# Substitutions in a minibinder against an Imm1 family immunity protein

Target, an Imm1 family immunity protein from an unclassified Amycolatopsis: MTLIAYGPTFQNGEEGGFNHELTTEDDVRQLVDLLARDGVFTATVEAEHGVVDAHVQDGYGYLLYNGEEMIAAYTNGDPASPEVTDSETGFPAGSGIPLGQFTDALLELLKTGRLPQVVPWNGTQMIVTD

Starting binder, 69 residues: MTLTVLSYDKEYVQDPDDPNIWTRIFTYTARDEDGNRWAYRREYEVRANDDGEPYRSRLTAETLRLIGR

The binder's four strands meet a target site that includes an aromatic residue (Tyr6), acidic residues (Glu46, Glu68, Glu88) and hydrophobic ones (Met70, Ile71 and, in the C-terminal tail, Met126 and Val128). All structures and outcomes are computed, so each verdict rests on a prediction rather than a measurement. Residues below belong to the binder unless assigned to the target.

## Design 1

Changing phenylalanine 26 to leucine and tyrosine 40 to alanine is favored by the calculation, and this design becomes the running best. Leu26 stays against target Asn66 but leaves target Val51, while Ala40 still touches target Ile71 and Met126. Arg42 gains contact with target Met126 and replaces Tyr28 in hydrogen bonding to target Asn66. Removing the rings may give the arginine room.

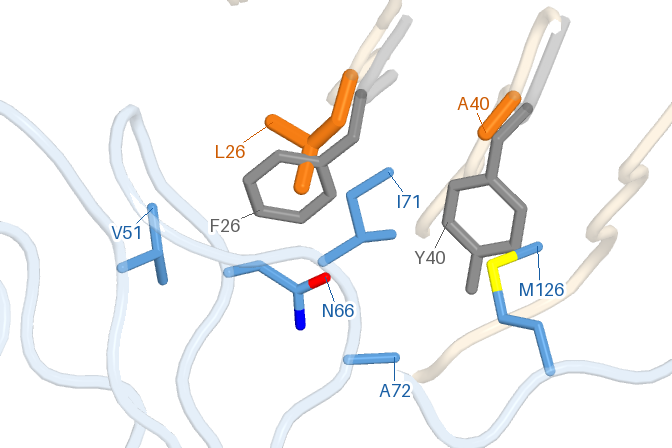
Phenylalanine 26 to leucine and tyrosine 40 to alanine (old side chains gray, new orange), with target Val51, Asn66, Ile71 and Met126 (blue). Each close-up shows one of several predicted models, with close polar atoms joined by dashes; the text goes by what most predictions agree on, which may be fewer bonds.

## Design 2

Valine 5 to isoleucine and lysine 10 to arginine raise predicted affinity, and both are carried forward. Ile5 covers the same target stretch as valine, Glu68 to Ile71. Arg10 trades lysine's salt bridge with target Glu46 for contact with target Val51 and hydrogen bonds to the target backbone at Ala47, Glu48 and Gly50. Its guanidinium group, which donates several hydrogen bonds at once, plausibly suits this turn. Met1 also gains a backbone pairing with target Thr124.

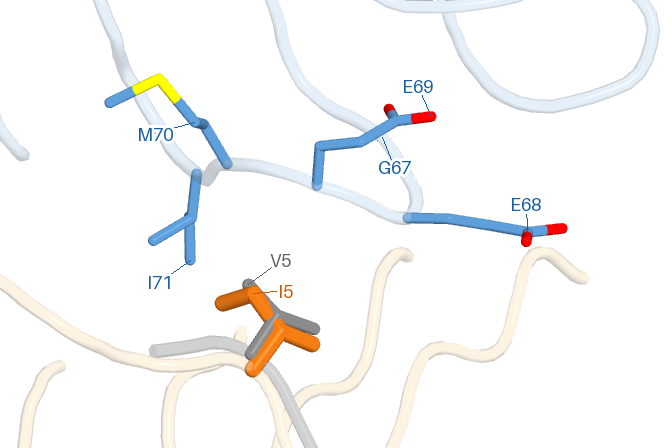
Valine 5 to isoleucine, with target Gly67 through Ile71.

## Design 3

With isoleucine 5 to tryptophan and arginine 42 to valine, predicted affinity is far lower, so design 2 remains the running best. No reliable binding position emerges. Tryptophan may be too bulky against target Glu68 to Ile71, and valine cannot supply arginine's hydrogen bond to target Asn66.

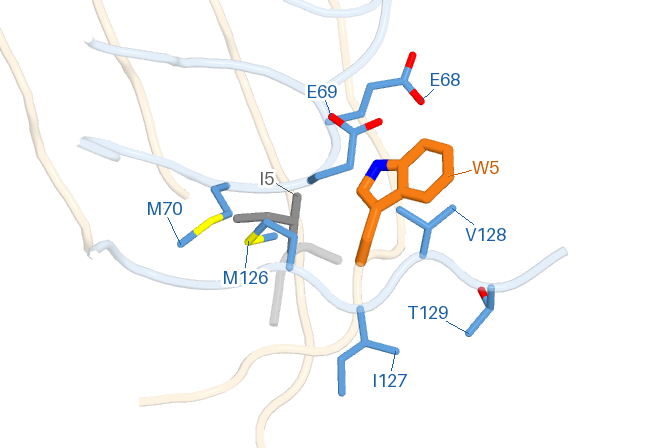
Isoleucine 5 to tryptophan, with target Glu68 to Met70 and Met126 to Thr129.

## Design 4

Tyrosine 8 to histidine, arginine 10 to tryptophan and arginine 56 to isoleucine are together strongly disfavored by the calculation. The new contacts are uncertain. At risk are Tyr8's packing against target Gly67 and Glu68, Arg10's bonds to the target backbone, and Arg56's salt bridge with target Glu88.

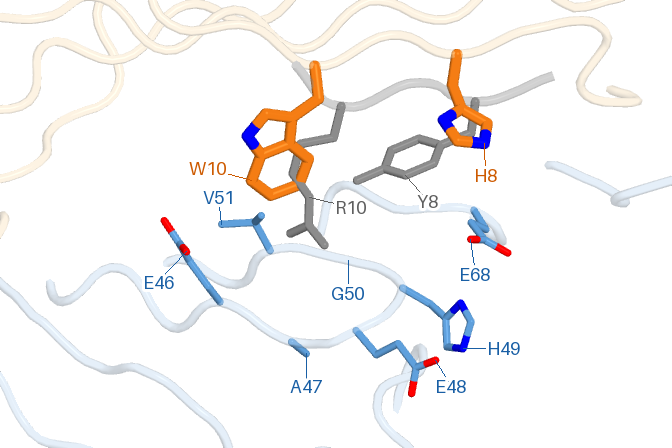
Tyrosine 8 to histidine and arginine 10 to tryptophan, with target Glu46 to Val51 and Glu68.

## Design 5

Changing serine 57 to leucine and arginine 65 to valine is expected to reduce affinity sharply. In the running best, these residues touch target Tyr6 and Asp130, respectively. The variant cannot be placed reliably, but leucine may crowd the target's ring, and valine removes a positive charge beside the aspartate.

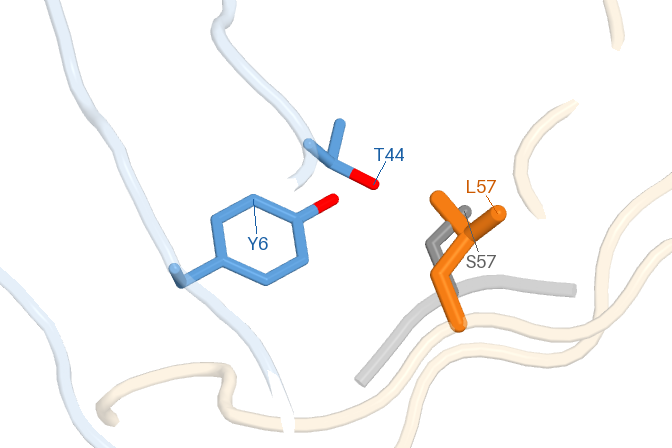
Serine 57 to leucine, with target Tyr6 and Thr44.

## Design 6

Arginine 10 to threonine with proline 54 to isoleucine gives much lower predicted affinity, and the complex is poorly defined. Threonine is probably too short to reach the target turn that arginine binds. Pro54 rests on target Tyr6 and hydrogen bonds through its backbone to target Asn19, an arrangement that may depend on proline's rigidity.

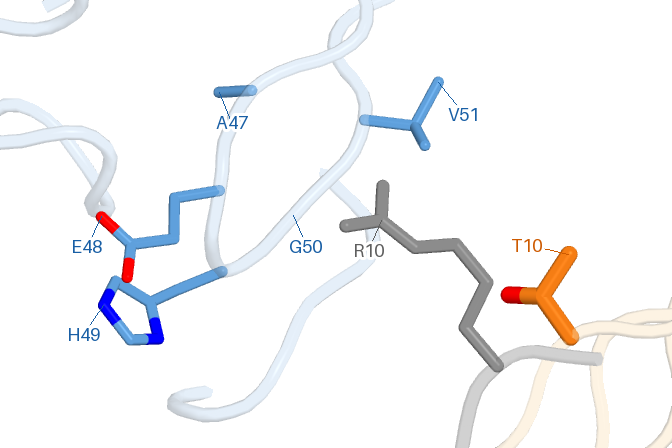
Arginine 10 to threonine, with target Ala47 to Val51.

## Design 7

This design combines isoleucine 5 to valine, arginine 24 to valine and arginine 58 to glutamine. The calculation strongly disfavors it and finds no dependable arrangement. Since earlier designs accommodate Val5, suspicion falls more on losing Arg24, which bonds to target Tyr6 and Glu46, or Arg58, which lies against target Glu88.

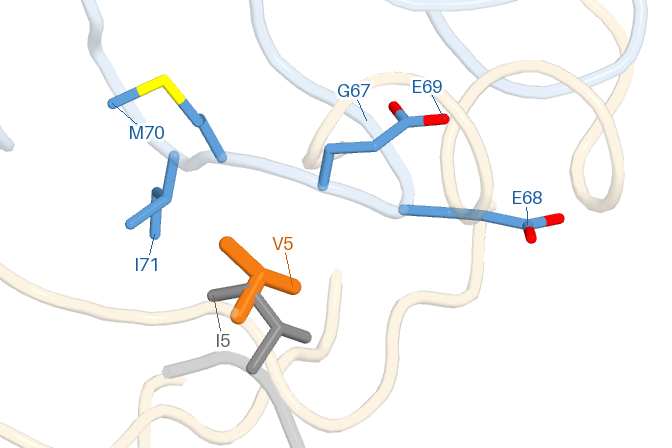
Isoleucine 5 to valine, laid onto the earlier design's pose, with target Gly67 through Ile71.

## Design 8

After leucine 26 to isoleucine and tyrosine 28 to phenylalanine, predicted affinity falls steeply. Ile26 only grazes target Asn66, perhaps because branching near the backbone fits less well. Phe28 keeps target Ile71 and reaches target Met126, but lacks the hydroxyl that bonds to the backbone of target Gly67. Met1's pairing with target Thr124 also disappears.

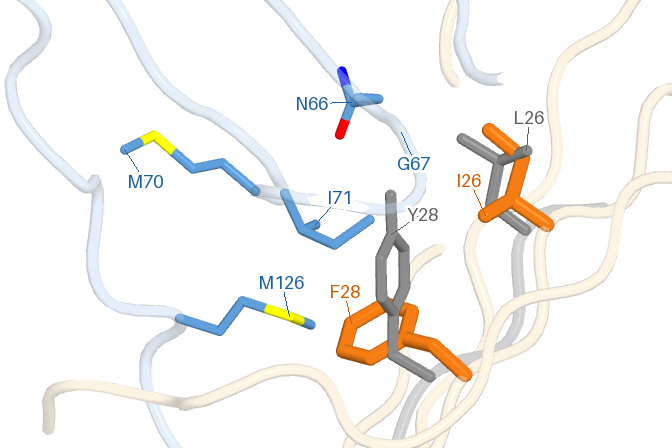
Leucine 26 to isoleucine and tyrosine 28 to phenylalanine, with target Asn66, Gly67, Ile71 and Met126.

## Design 9

Serine 57 to alanine and threonine 63 to isoleucine are expected to reduce affinity greatly. The original residues touch target Tyr6 and Thr129, respectively, and the variant's placement is uncertain. Both substitutions remove a hydroxyl, but neither hydroxyl bonds to the target in the running best, so the contacts leave the loss unexplained.

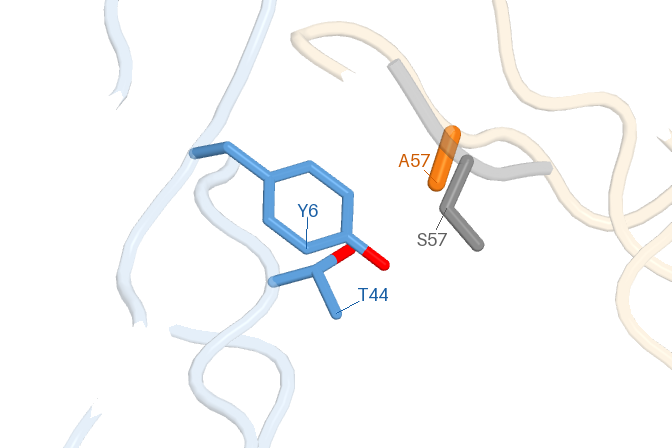
Serine 57 to alanine, with target Tyr6 and Thr44.

## Design 10

Pairing tyrosine 28 to glutamine with leucine 64 to valine is heavily disfavored by the calculation. Gln28 keeps the hydrogen bond to target Gly67 and adds one to the backbone of target Met70. Val64 retains its backbone pairing with target Thr129 but no longer reaches target Val128. Added polar bonding apparently cannot offset the lost hydrophobic bulk.

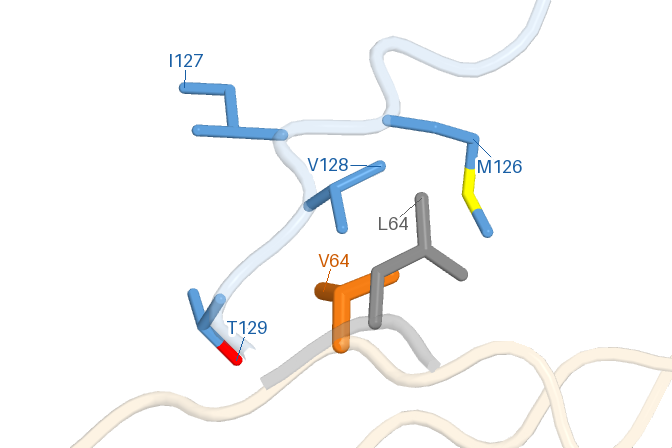
Leucine 64 to valine, with target Met126 to Thr129.

## Design 11

With tyrosine 8 to leucine and arginine 10 to lysine, predicted affinity is far lower. No trustworthy complex results. Leucine lacks the flat ring that lies on target Gly67 and Glu68, and lysine probably cannot reproduce arginine's bonds to the target backbone. Lys10 is accommodated in the starting design, however, so it is unlikely to explain everything.

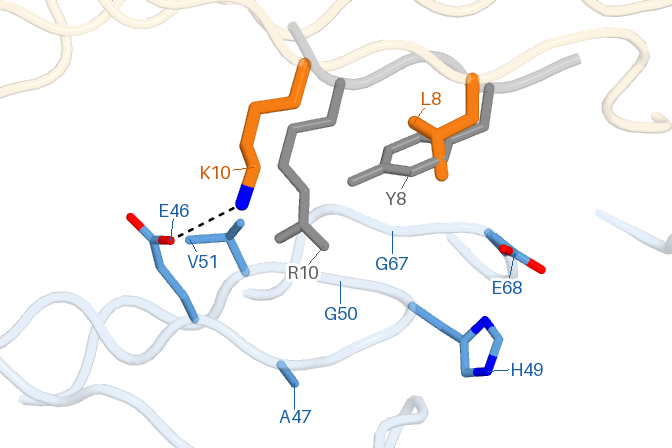
Tyrosine 8 to leucine and arginine 10 to lysine, with target Glu46, Val51, Gly67 and Glu68.

## Design 12

Arginine 41 to glutamate and glutamate 53 to leucine leave predicted affinity essentially unchanged, and neither is kept. Position 41 only brushes target Met126 with either charge, and Leu53 meets target Asn19 as glutamate does. Neither contact appears to depend on charge.

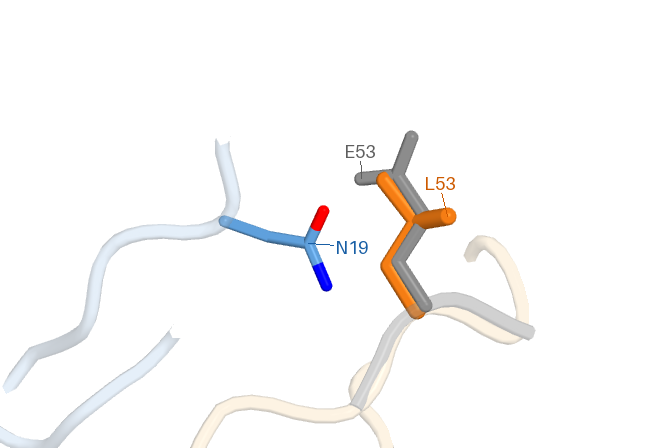
Glutamate 53 to leucine, with target Asn19.

## Design 13

Arginine 56 to isoleucine, serine 57 to asparagine and glutamate 62 to methionine bring a large drop in predicted affinity, with the binding geometry unresolved. Isoleucine cannot form the salt bridge to target Glu88, and asparagine may crowd target Tyr6. The effect of replacing Glu62 against target Met126 cannot be separated from these.

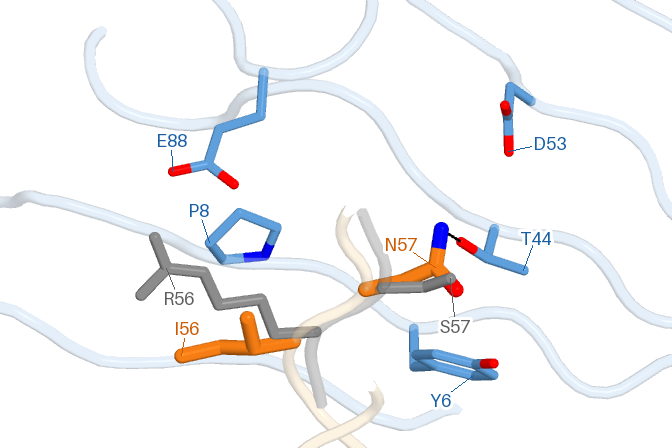
Arginine 56 to isoleucine and serine 57 to asparagine, with target Tyr6, Pro8, Thr44 and Glu88.

## Design 14

Changing arginine 10 to isoleucine and glutamate 62 to threonine is strongly disfavored by the calculation. Ile10 loses the hydrogen bonds to target Ala47, Glu48 and Gly50 and scarcely reaches target Val51. Thr62 keeps only marginal contact with target Met126. Both side chains seem too short for their partners.

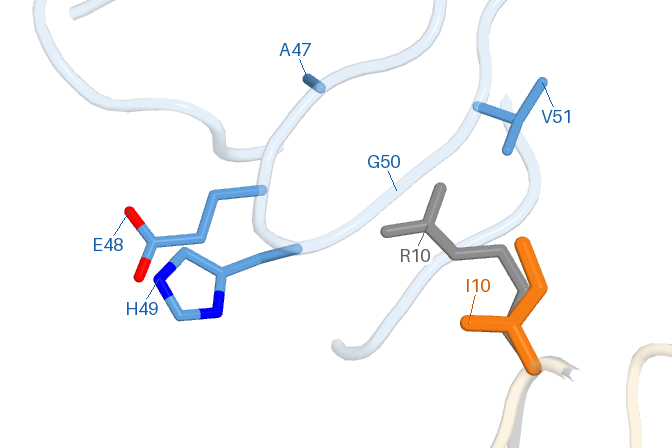
Arginine 10 to isoleucine, with target Ala47 to Val51.

## Design 15

Tyrosine 44 to phenylalanine, arginine 56 to asparagine and leucine 64 to tyrosine are expected to reduce affinity severely. Phe44 loses the hydrogen bond to target Asn66, and Asn56 the salt bridge to target Glu88. Tyr64 gives up both contact with target Val128 and backbone pairing with target Thr129, suggesting that its ring fits the tail poorly.

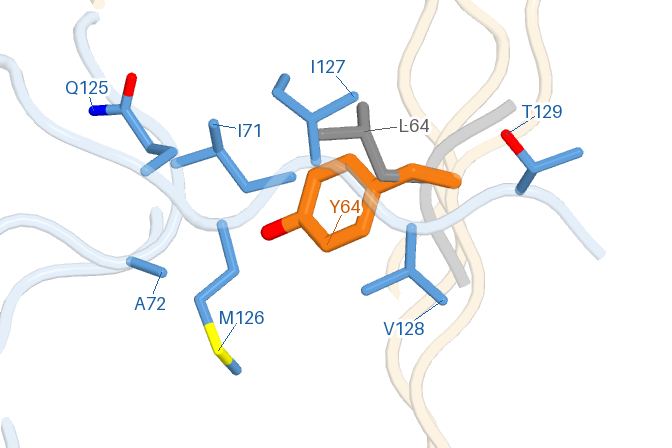
Leucine 64 to tyrosine, with target Ile71, Ala72 and Gln125 to Thr129.

## Design 16

Tyrosine 28 to phenylalanine, glutamate 33 to alanine and tyrosine 44 to serine are expected to enhance affinity, and this design replaces design 2 as the running best. Phe28 lies against target Gly67 and Ile71 without tyrosine's hydrogen bond. Ser44 lets go of target Asn66, which Arg42 now packs against as well as bonding to it. Position 33 has no persistent contact before or after, though removing a negative charge may suit an acidic target. The contacts do not clearly explain the gain, but Phe28's presence here suggests that Ile26 contributes to the loss in design 8.

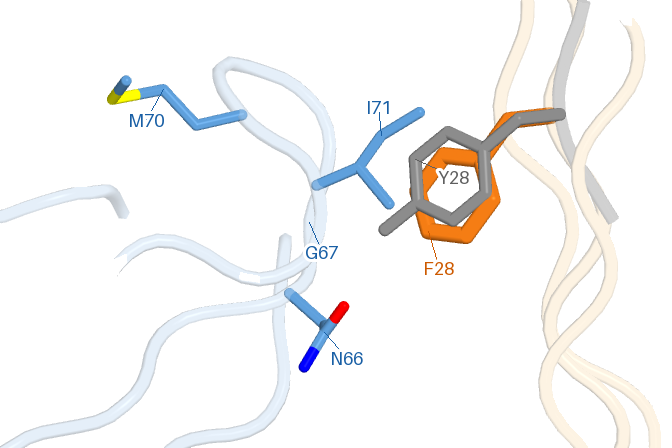
Tyrosine 28 to phenylalanine, with target Asn66, Gly67, Met70 and Ile71.

## Design 17

Tyrosine 8 to arginine with glutamate 62 to aspartate puts predicted affinity far below that of the new running best. The binder's position is uncertain. A positive charge near target Glu68 may be no replacement for the ring, and the shorter aspartate may miss target Met126.

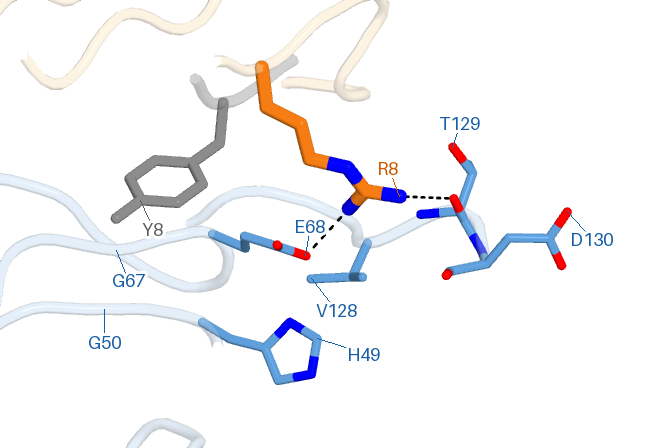
Tyrosine 8 to arginine, with target His49, Gly67, Glu68 and Val128 to Asp130.

## Design 18

For tyrosine 8 to asparagine and arginine 24 to histidine, predicted affinity is much lower. Asn8 hydrogen bonds to target Glu68, but His24 merely touches target Glu46, losing that salt bridge and the hydrogen bond to target Tyr6. The binder shifts: its N-terminus makes different contacts along the target's tail, and Ile5 leaves target Glu69 and Met70. The original pair probably helps hold the binder in register.

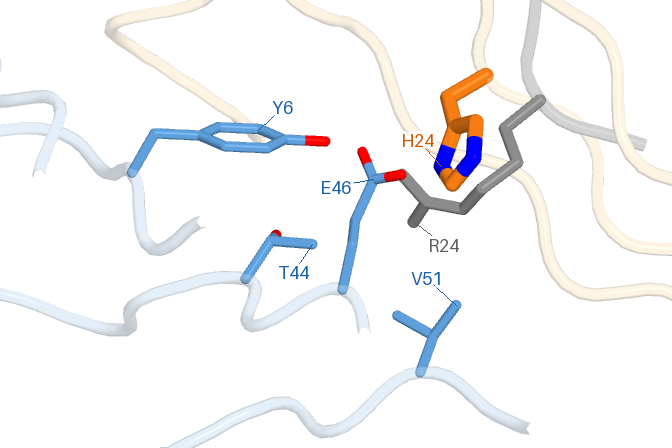
Arginine 24 to histidine, with target Tyr6, Thr44, Glu46 and Val51.

## Design 19

Valine 46 to tyrosine and glutamate 53 to asparagine are strongly disfavored by the calculation. Tyr46 hardly meets target Tyr6, where valine packs, while Asn53 keeps contact with target Asn19. Arg10 also loses a salt bridge to target Glu46 that it makes in the running best. Given the tolerance at position 53 in design 12, the bulky tyrosine is the likelier cause.

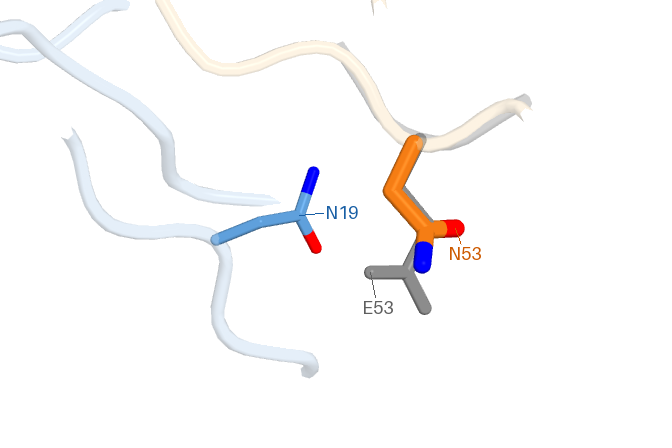
Glutamate 53 to asparagine, with target Asn19.

## Overall best design

Design 16 is the overall best, with far higher predicted affinity than the start. It carries Ile5, Arg10, Leu26, Phe28, Ala33, Ala40 and Ser44.

Final sequence: MTLTILSYDREYVQDPDDPNIWTRILTFTARDADGNRWAARRESEVRANDDGEPYRSRLTAETLRLIGR

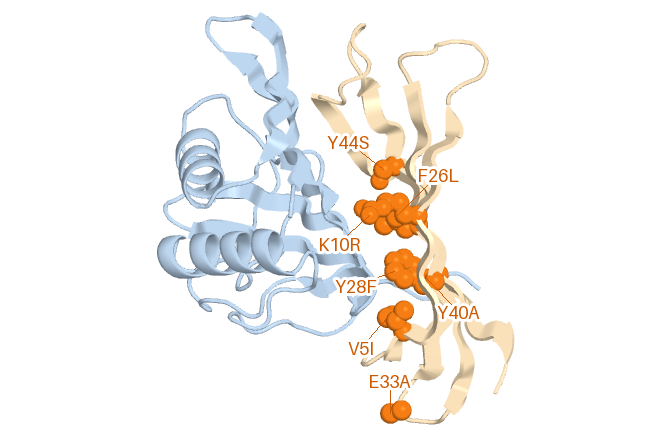
The final complex, with the target pale blue, the binder pale orange and side chains that differ from the start as orange spheres.

## What this target wants from a binder

Because every design changes several residues, preferences at single positions are inferences. The predictions favor arginines facing the acidic site: Arg10 at target Glu46 and the adjoining turn, Arg24 at target Tyr6 and Glu46, and Arg56 at target Glu88. Arg42 links target Asn66 and Met126.

They also favor closely fitted packing. Ile5, Leu26 and the rings of Tyr8 and Phe28 cover target Asn66 to Ile71, compact Val46, Pro54 and Ser57 surround target Tyr6, and Leu64 lies along the target's tail while pairing with its backbone. Small residues are accepted at positions 33, 40 and 44, and positions 41 and 53 appear tolerant.

The predictions argue against replacing the interface arginines, removing the Tyr8 ring, shortening Glu62, changing the shape of Leu26 or Leu64, or placing bulky residues at positions 5, 46 and 57.